# Exploring mutations in an antibody Fv against ABRACL

The target is the Costars family protein ABRACL: MNVEHEVSLLIDEIRRLGSKNADGKTSVKFGVLFNDDQCANLFEALVGTLKAAKRKKVITFDGELLLQGVHDNVDVVLLQD

The starting antibody Fv is: VH: QVQLVQSGAEVKKPGSSVKVSCKASGGAIELLTISWVRQAPGQGLEWMGWIFPILDMTNYAQKFQGRVIITADESSNTAYMELNSLKSEDTAVYYCAKGKLFGTAPEDPELLNYMDIWGQGTMVTVSS VL: DIVLTQTPLSLPVSLGDQASISCRSSQSLVYSEGNNALHWYLQKPGQSPKLLIYKASNRYSGVPDRFSGSGSGTDFTLKISRVEAEDLGVYFCSQTLISNAITFGAGTKLELK

The two are predicted to dock like this:
């Protein structure tokens, strides 16, 4: 399984768990992704997959590293549909 | 399913270095946490450090700080552990292990994981 | 470093016995309410360690239900309801609460009488 495939799985999960924001983009809280059982099964380390997706400009979120308990309310936003 | 396959046994002289490889299949090494744990003959388990390549993050146990270097190469999907200035006390089986992230802590970047998949081990013998 | 003390260090059993192994931590291993960063491994002779129980009480995939983990804070227990031959080996507890100073207990050898 490669990085591109893991990013594609992440996109599907953001669409499943997220909703449209004021800008019309799909957005989900980091805490929602982290606590979801399906995401826990799909990703060995979700924070790493999120960073990879951000580097590829597939998603955006504020900050460099999202940590449970600290960044649970940070929005993870899909940049492309 | 992730699998980890380690390089073969090594015999080394005191003062030299060893570099053990850990090749992953079924997952991208860049997105894995890889720990290194050793076990001297007849002894318990001793954690040495870990790497999380996508975050450019490495942590070393204080005992090994300055002697151990843990790296990963995404093109070969392989992690490496290099132990320098070998002593006879470094004779052990060296394991790599993949982590599963289950939590984070707000103090210092604590990425909480457990080691769920282990390599087969690499025997390193240090003798004159 | 967090010290994990296992008792007993050697546990002779007959097949079919119940076995109980203790792991005590020098510090609380709670990382969030009701959740502990303590894990159990089995190392069979000549093999690498295998994960049995994670986060004190969760059985890893493929682990038989005769294995159970319990405890919280500083005191943890692994139980085997009916020991089978494939359960023989050395059991280690491990904490990952301090992720740059992961530690293991000294091990408990489960062996035939």
């Amino acid at each position: 399984m490669n990085v591109e495939h893991e990013v594609s799985l992440l996109i599907d999960e953001i669409r499943r768990l997220g909703s449209k924001n004021a800008d019309g983009k799909t957005s989900v809280k980091f805490g929602v992704l982290f606590n979801d059982d399906q995401c826990a099964n799909l990703f060995e380390a979700l924070v790493g997959t999120l960073k990879a997706a951000k580097r590829k400009k597939v998603i955006t979120f504020d900050g460099e590293l999202l940590l449970q308990g600290v960044h649970d309310n940070v929005d993870v936003v899909l940049l492309q549909d | 399913q992730v699998q980890l396959v380690q390089s073969g046994a090594e015999v080394k002289k005191p003062g030299s270095s060893v570099k053990v490889s850990c090749k992953a299949s079924g997952g991208a090494i860049e997105l894995l946490t890889i720990s290194w744990v050793r076990q001297a003959p007849g002894q318990g388990l001793e954690w040495m450090g870990w790497i999380f390549p996508i975050l450019d993050m490495t942590n070393y146990a204080q005992k090994f700080q300055g002697r151990v270097i843990i790296t990963a190469d995404e093109s070969s999907n392989t992690a490496y552990m290099e132990l320098n200035s070998l002593k006879s006390e470094d004779t052990a089986v060296y394991y790599c292990a993949k982590g599963k992230l289950f939590g984070t802590a707000p103090e210092d970047p604590e990425l909480l994981n457990y080691m769920d998949i282990w390599g087969q081990g690499t025997m390193v013998t240090v003798s004159s | 470093d967090i010290v994990l003390t296992q008792t007993p260090l050697s546990l002779p059993v007959s097949l079919g016995d119940q076995a109980s192994i203790s792991c005590r931590s020098s510090q609380s291993l709670v990382y969030s309410e009701g959740n502990n960063a303590l894990h159990w491994y089995l190392q069979k002779p000549g093999q690498s360690p295998k994960l049995l129980i994670y986060k004190a009480s969760n059985r890893y995939s493929g682990v038989p239900d005769r294995f159970s983990g319990s405890g919280s804070g500083t005191d943890f227990t692994l139980k085997i309801s009916r020991v089978e031959a494939e359960d023989l080996g050395v059991y280690f507890c491990s904490q990952t609460l301090i992720s740059n100073a992961i530690t293991f207990g000294a091990g408990t050898k489960l062996e035939l009488k």

All structures and binding outcomes here come from computation, not measurement. Antibody residues carry H: (heavy) or L: (light), target residues have no prefix, and numbering is sequential along each chain.

The starting design engages the target through its heavy chain. CDR-H1 meets the N-terminus, and CDR-H2 lies along the helix from Gly48 to Arg55. CDR-H3 spans two loops, one around Glu44 and one around Leu67. Each mutant is built on the current lead, initially this design, and compared with it.

## H:Leu55Ile + H:Phe102Pro

H:Leu55 packs against Lys51 and Leu65, while H:Phe102 grazes Phe34 and Gln68. Consider this pair, which is predicted to weaken binding greatly. No reliable pose emerges. Proline may distort CDR-H3, but its effect cannot be separated from isoleucine's.

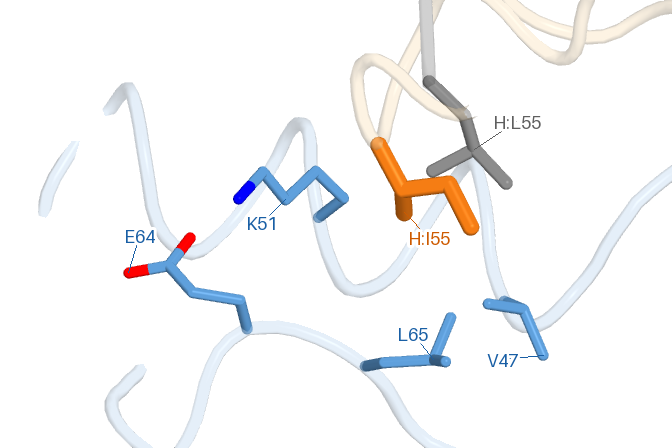
H:Leu55Ile near Val47, Lys51, Glu64 and Leu65, with the old side chain gray, the new one orange and target residues blue. Each close-up shows one of several predicted models, with close polar atoms joined by dashes; only those that persist from model to model count as bonds in the text.

## H:Glu30Pro + H:Thr104Gly

H:Glu30 brushes Val3, and H:Thr104 rests on Leu67 while hydrogen-bonding to the Gln68 backbone. The predicted effect is unfavorable. Proline packs against Val3, but glycine only skims Gln68 and Val70, and backbone hydrogen bonds to Met1 and Glu44 disappear. Removing the side chain at H:104 may loosen CDR-H3.

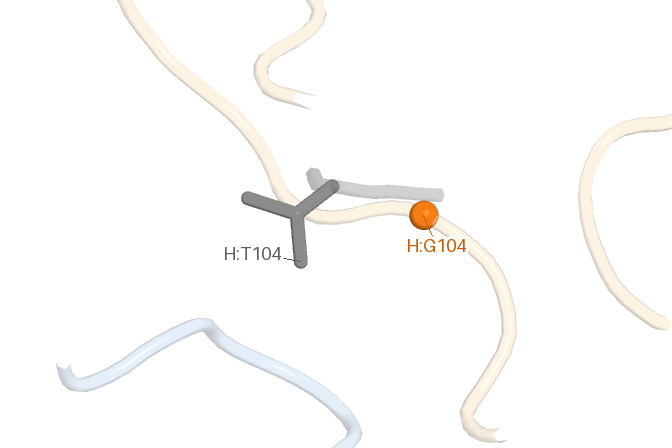
H:Thr104Gly, with the old binder laid onto the new pose.

## H:Gly26Ser + H:Gly99Ser + H:Ala105Asp

The glycines lightly touch Met1 and Glu44, respectively, and H:Ala105 has no steady contact. The predicted outcome is a large loss of affinity, with no dependable pose. Glycine permits backbone angles that other residues resist, so loop shape may have suffered.

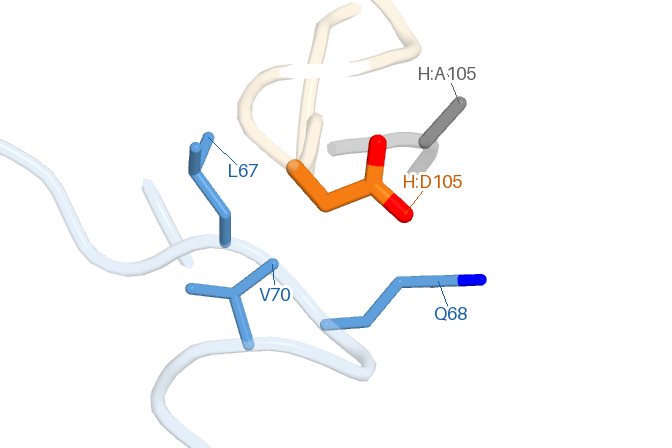
H:Ala105Asp near Leu67, Gln68 and Val70.

## H:Thr104Val + H:Asn113Val

H:Thr104 contacts Leu67 and the Gln68 backbone, whereas H:Asn113 has no lasting target contact. With both valines in place, the binder is expected to bind far better, and this mutant becomes the current lead.

H:Val104 packs against Phe34, Val47 and Leu67 and hydrogen-bonds to Gln68 through its backbone. H:Lys100 gains a hydrogen bond to the Asn41 backbone, although a few contacts elsewhere lapse. Valine keeps threonine's shape but replaces its hydroxyl with a methyl, which probably suits this hydrophobic patch. H:Val113 still makes no steady contact, but could contribute indirectly.

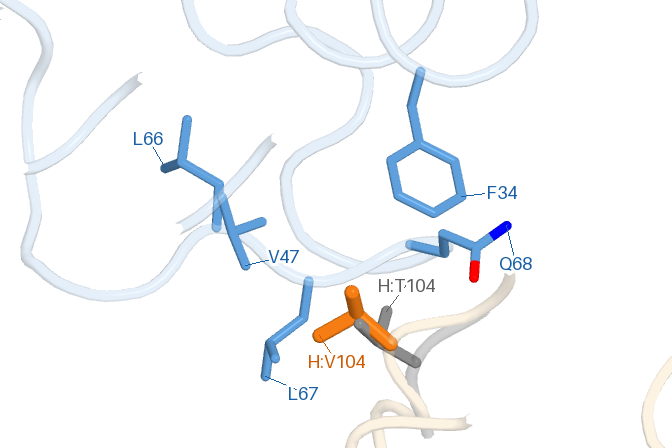
H:Thr104Val with Phe34, Val47, Leu66, Leu67 and Gln68.

## H:Lys100Asn + H:Pro106Gln

H:Lys100 hydrogen-bonds to the backbones of Ala40, Asn41 and Phe43 and leans on Glu44, while H:Pro106 contacts Val70. Consider this combination, which sharply worsens predicted binding and leaves the pose uncertain. Asparagine is probably too short to replace lysine's bonds, and losing proline may also relax the loop.

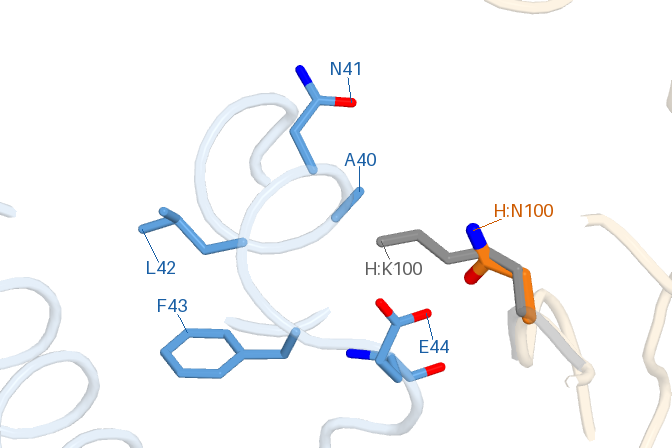
H:Lys100Asn laid onto the earlier pose, beside target residues Ala40 through Glu44.

## H:Leu55Phe

In the current lead, H:Leu55 packs only against Lys51. The computed effect of phenylalanine is strongly unfavorable. The ring reaches Val47, Lys51 and Leu65, but the pose shifts, and H:Leu32, H:Phe52 and H:Ile54 lose contact with Glu44, Ala45 and Gly48, respectively. In this setting, the extra bulk seems to be accommodated at its neighbors' expense.

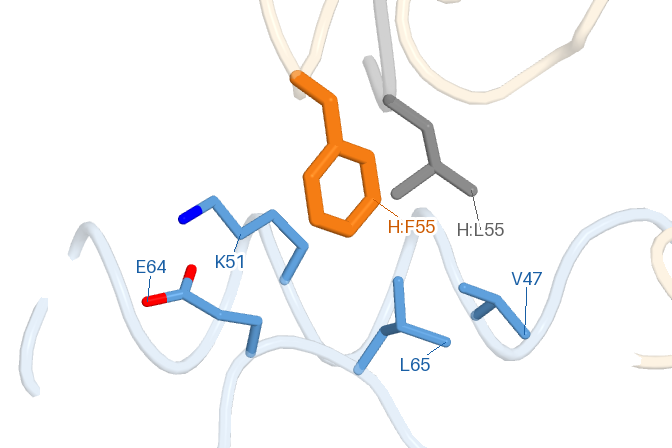
H:Leu55Phe with Val47, Lys51, Glu64 and Leu65.

## H:Ala28Ser + H:Phe102Tyr + H:Val113Ser

H:Ala28 shares a backbone hydrogen bond with Met1 and touches Asn2. H:Phe102 grazes Phe34 and Gln68, and H:Val113 has no steady partner. The prediction is a large drop in affinity. Serine barely reaches Met1 and Asn2, tyrosine adds no contact, and CDR-H2 loses packing on Gly48, Lys51 and Arg55. The loss may reflect this wider loosening, though no single mutation can be blamed.

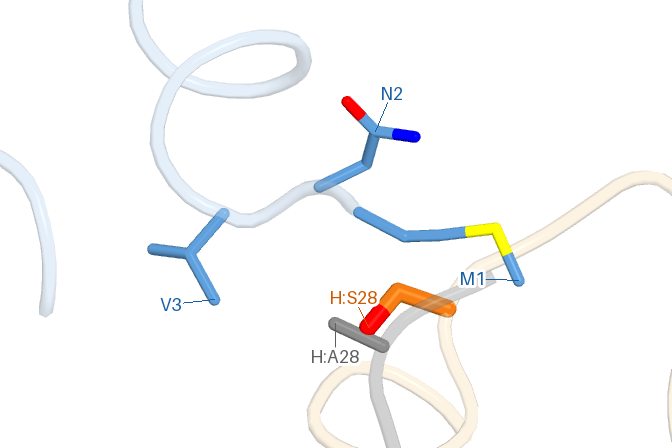
H:Ala28Ser beside Met1, Asn2 and Val3.

## H:Leu31Phe + H:Phe52Trp

H:Leu31 sits against Val3 and Glu6, and H:Phe52 against Ala45 and Gly48. With both enlarged, the binder is predicted to bind much worse and finds no convincing pose. Alanine and glycine let a partner approach the target's backbone closely, perhaps leaving no room for bigger rings.

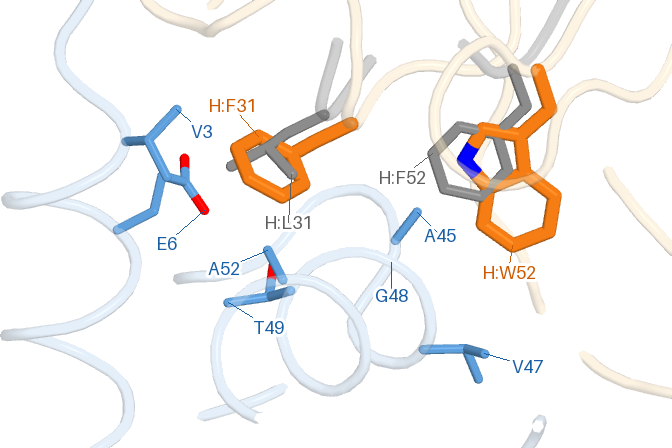
H:Leu31Phe + H:Phe52Trp near Val3, Glu6, Ala45 and Gly48.

## H:Leu111Phe

H:Leu111 only brushes Val47. Consider phenylalanine here, which is modelled as weakening binding. The ring packs against Leu65, as does H:Leu55 again, so the contacts do not explain the decline.

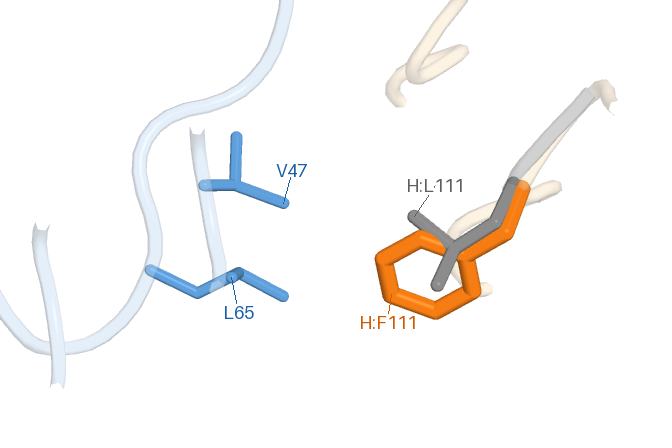
H:Leu111Phe with Val47 and Leu65.

## L:Glu33Asp

L:Glu33, in CDR-L1, has no steady target contact. The predicted effect of shortening it is favorable, making this mutant the current lead. Aspartate just touches Gln68, and nearby L:Tyr31 gains a hydrogen bond to that residue. With the charge unchanged, the shorter side chain may simply let the tyrosine settle into position.

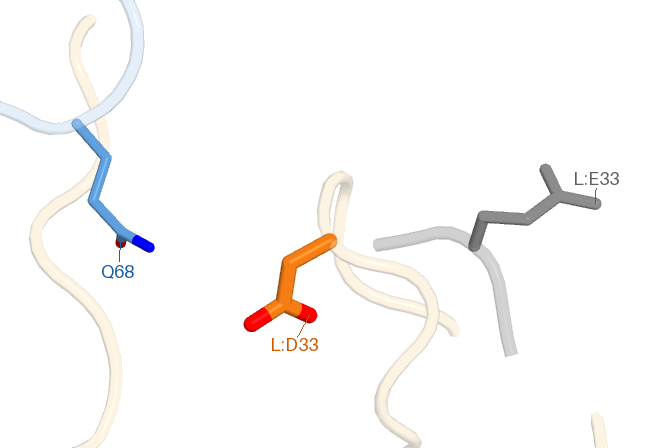
L:Glu33Asp near Gln68, with the old binder laid onto the new pose.

## H:Leu31Asn

H:Leu31 packs against Val3 and Glu6. The computed outcome for asparagine is a large loss of affinity. It hydrogen-bonds to Glu6, Thr49 and the Ala45 backbone and touches Gly48, but leaves Val3. H:Phe52 also loses Gly48, and H:Ile54 loses Lys51. Polar groups must shed water to bond at an interface, so the new bonds probably fail to repay the lost packing.

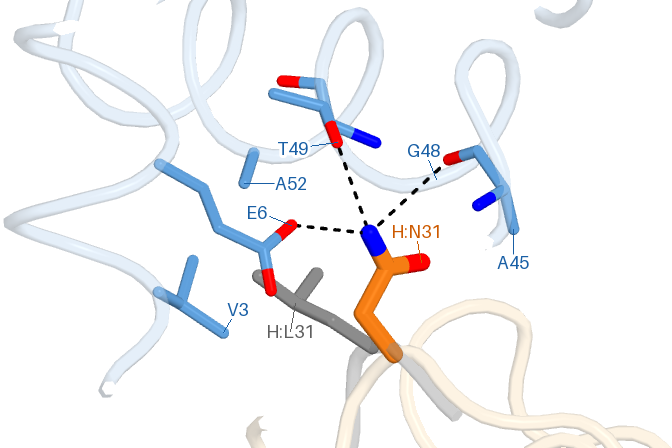
H:Leu31Asn with Val3, Glu6, Ala45, Gly48, Thr49 and Ala52.

## H:Leu31Gly + H:Leu101His + L:Asp33Gly

H:Leu31 covers Val3 and Glu6, and L:Asp33 skims Gln68. H:Leu101 packs on Ala45 and shares a backbone hydrogen bond with Glu44. With all three replaced, expected binding is far weaker and no pose is trustworthy. Losing two hydrophobic side chains at once is a plausible cause.

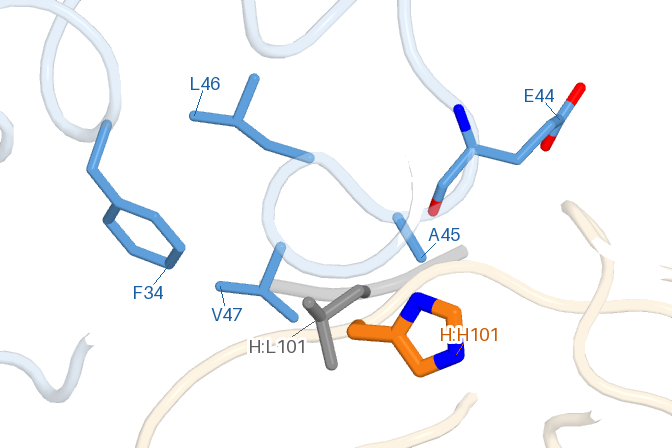
H:Leu101His laid onto the earlier pose, near Phe34, Glu44, Ala45 and Val47.

## H:Gly27Glu + H:Leu31Arg + H:Val104Leu

H:Gly27 grazes Met1, H:Leu31 contacts Val3 and Glu6, and H:Val104 meets Phe34, Val47, Leu67 and Gln68. Consider this trio, which greatly reduces predicted binding and yields no reliable pose. Arginine may suit the hydrophobic contact with Val3 poorly, or leucine may overfill valine's place.

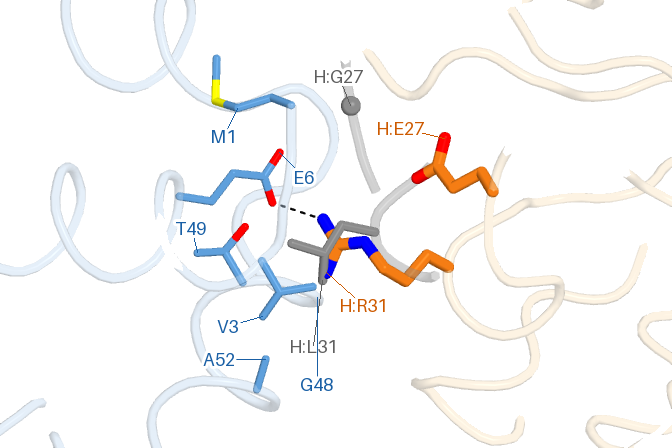
H:Leu31Arg + H:Gly27Glu near Met1, Val3 and Glu6.

## H:Leu55Phe + H:Pro106Glu + H:Asp116Asn

H:Leu55 touches Lys51, H:Pro106 touches Val70, and H:Asp116 lies close to the similarly charged Glu44. The modelled effect is favorable, and all three mutations enter the current lead.

H:Phe55 packs against Val47, Lys51, Glu64 and Leu65, and H:Glu106 against Leu67 and Val70. H:Asn116 hydrogen-bonds to Glu44, replacing a likely repulsion. H:Phe52 also gains Val47, and H:Val104 gains Leu65. Since H:Leu55Phe alone fared badly in an earlier lead, its value apparently depends on context. Charge relief is an attractive explanation for the gain, but it is not isolated here.

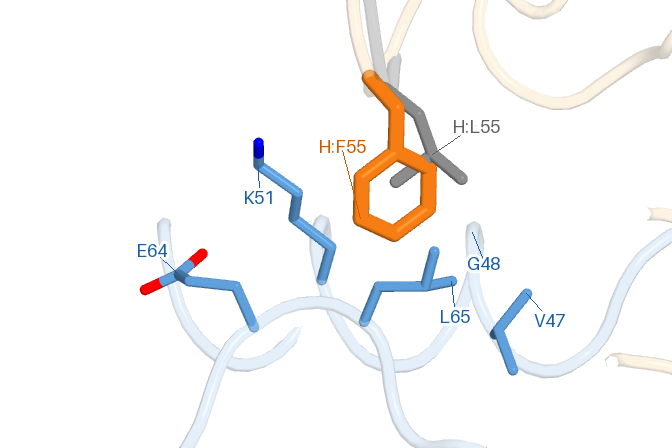
H:Leu55Phe with Val47, Gly48, Lys51, Glu64 and Leu65.

## H:Phe52Leu + H:Glu106Leu

H:Phe52 covers Ala45, Val47 and Gly48, while H:Glu106 lies against Leu67 and Val70. The predicted outcome is a steep fall in affinity, without a dependable pose. Leucine may not reproduce the ring's flat fit over Gly48, though the mutation at H:106 could also be responsible.

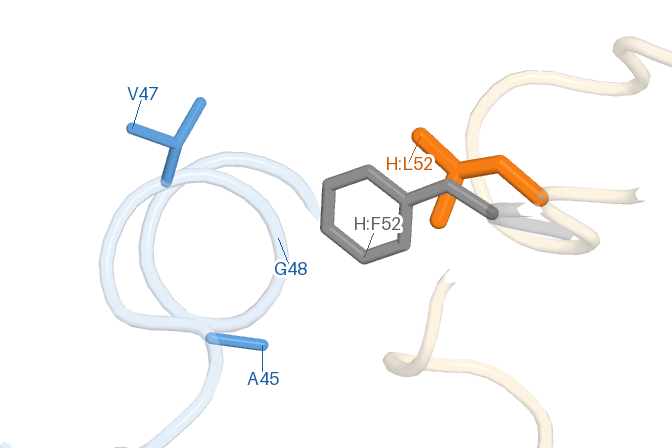
H:Phe52Leu with Ala45, Val47 and Gly48.

## H:Leu101Asn + H:Glu106Pro + L:Ser99Ala

H:Leu101 contacts Glu44 and Ala45, H:Glu106 contacts Leu67 and Val70, and L:Ser99 in CDR-L3 has no steady partner. With these mutations in place, the binder is expected to bind far worse, and its pose is unresolved. Earlier leads tolerated H:Pro106, so suspicion falls more on the polar replacement for H:Leu101, without proof.

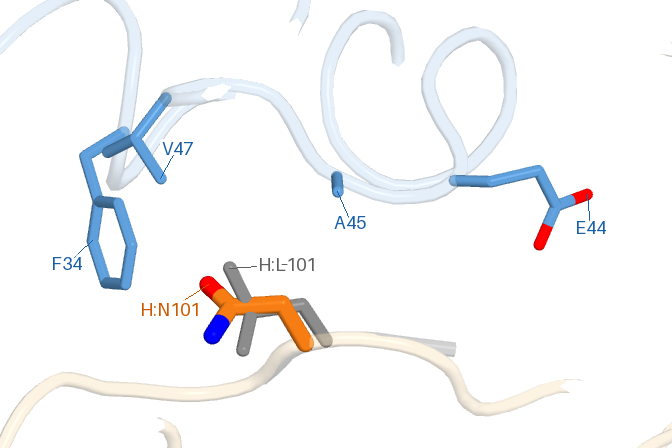
H:Leu101Asn near Phe34, Glu44, Ala45 and Val47.

## H:Phe55Leu + H:Val104Thr + H:Asn116Asp

H:Phe55 and H:Val104 both touch Val47 and Leu65, among other residues, and H:Asn116 bonds to Glu44. Consider restoring their starting residues, which is predicted to impair binding severely.

Leucine keeps only Lys51 and Leu65, threonine keeps only Leu67, and aspartate again places a negative charge beside Glu44. A salt bridge between H:Glu30 and Arg55 also disappears. The three reverted positions appear to matter as a group, since the retained H:Glu106, H:Val113 and L:Asp33 do not compensate.

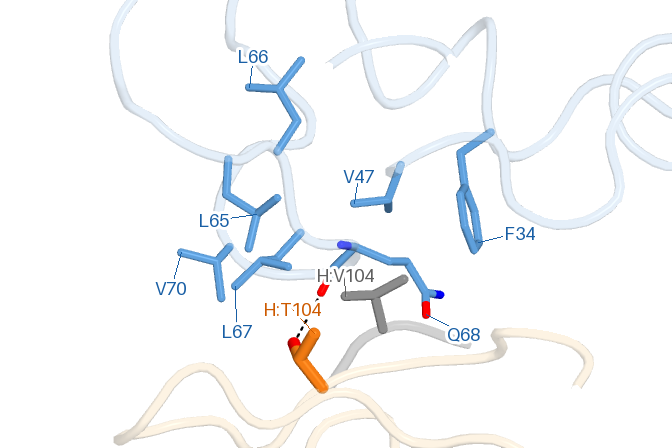
H:Val104Thr with Phe34, Val47, Leu65, Leu67 and Gln68.

## H:Gly27Trp + H:Ile54Asn + H:Gly99Leu

H:Gly27 has no steady contact, H:Ile54 packs along Gly48, Lys51 and Ala52, and H:Gly99 brushes Glu44. The predicted effect is strongly unfavorable, and no credible pose remains. Asparagine probably matches the nonpolar helix surface poorly, and bulky replacements for glycine may strain both loops.

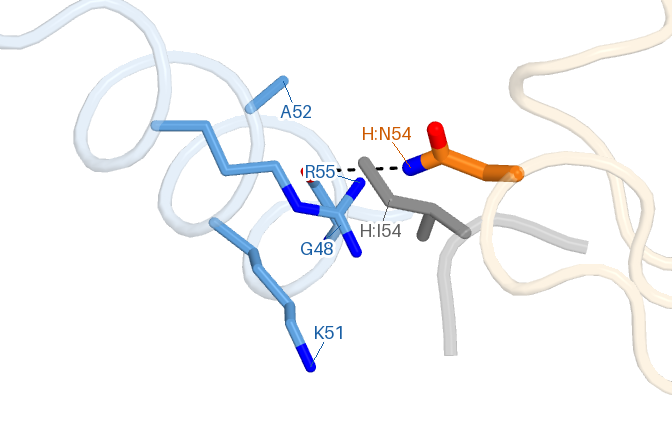
H:Ile54Asn with Gly48, Lys51, Ala52 and Arg55.

## The final design

The best design carries H:Leu55Phe + H:Thr104Val + H:Pro106Glu + H:Asn113Val + H:Asp116Asn + L:Glu33Asp. It has a confidently modelled interface and is predicted to bind far better than the start.

Its sequence is: VH: QVQLVQSGAEVKKPGSSVKVSCKASGGAIELLTISWVRQAPGQGLEWMGWIFPIFDMTNYAQKFQGRVIITADESSNTAYMELNSLKSEDTAVYYCAKGKLFGVAEEDPELLVYMNIWGQGTMVTVSS VL: DIVLTQTPLSLPVSLGDQASISCRSSQSLVYSDGNNALHWYLQKPGQSPKLLIYKASNRYSGVPDRFSGSGSGTDFTLKISRVEAEDLGVYFCSQTLISNAITFGAGTKLELK

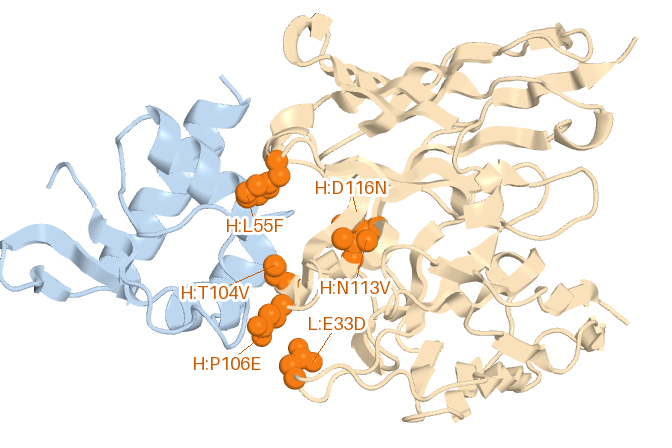
The final complex, with the target pale blue, the binder pale orange and side chains that differ from the start as orange spheres.

## What the predictions favor against ABRACL

The predictions favor closely fitting hydrophobic side chains: valine at H:104 against Phe34, Val47, Leu65 and Leu67, leucine at H:31 against Val3, and leucine at H:101 against Ala45. H:Phe52 and H:Ile54 cover the helix around Gly48. Phenylalanine at H:55 extends this packing, but is favored only in the lead that also carries H:Glu106, H:Asn116 and L:Asp33.

Around Glu44, they favor positive or neutral partners: a salt bridge from H:Lys98, a hydrogen bond from H:Asn116, and H:Lys100 reaching the adjacent backbone. At the edges, H:Glu30 pairs with Arg55, and L:Tyr31 bonds to Gln68, apparently helped by the short L:Asp33.

They disfavor trading the packing at H:31 for hydrogen bonds and enlarging H:Leu111. On evidence from combined mutations only, they also argue against an acid beside Glu44, polar residues at H:54 or H:101, resizing H:Phe52, and replacing the glycines of CDR-H1 and CDR-H3. A new contact is worth judging by what the rest of the interface gives up for it.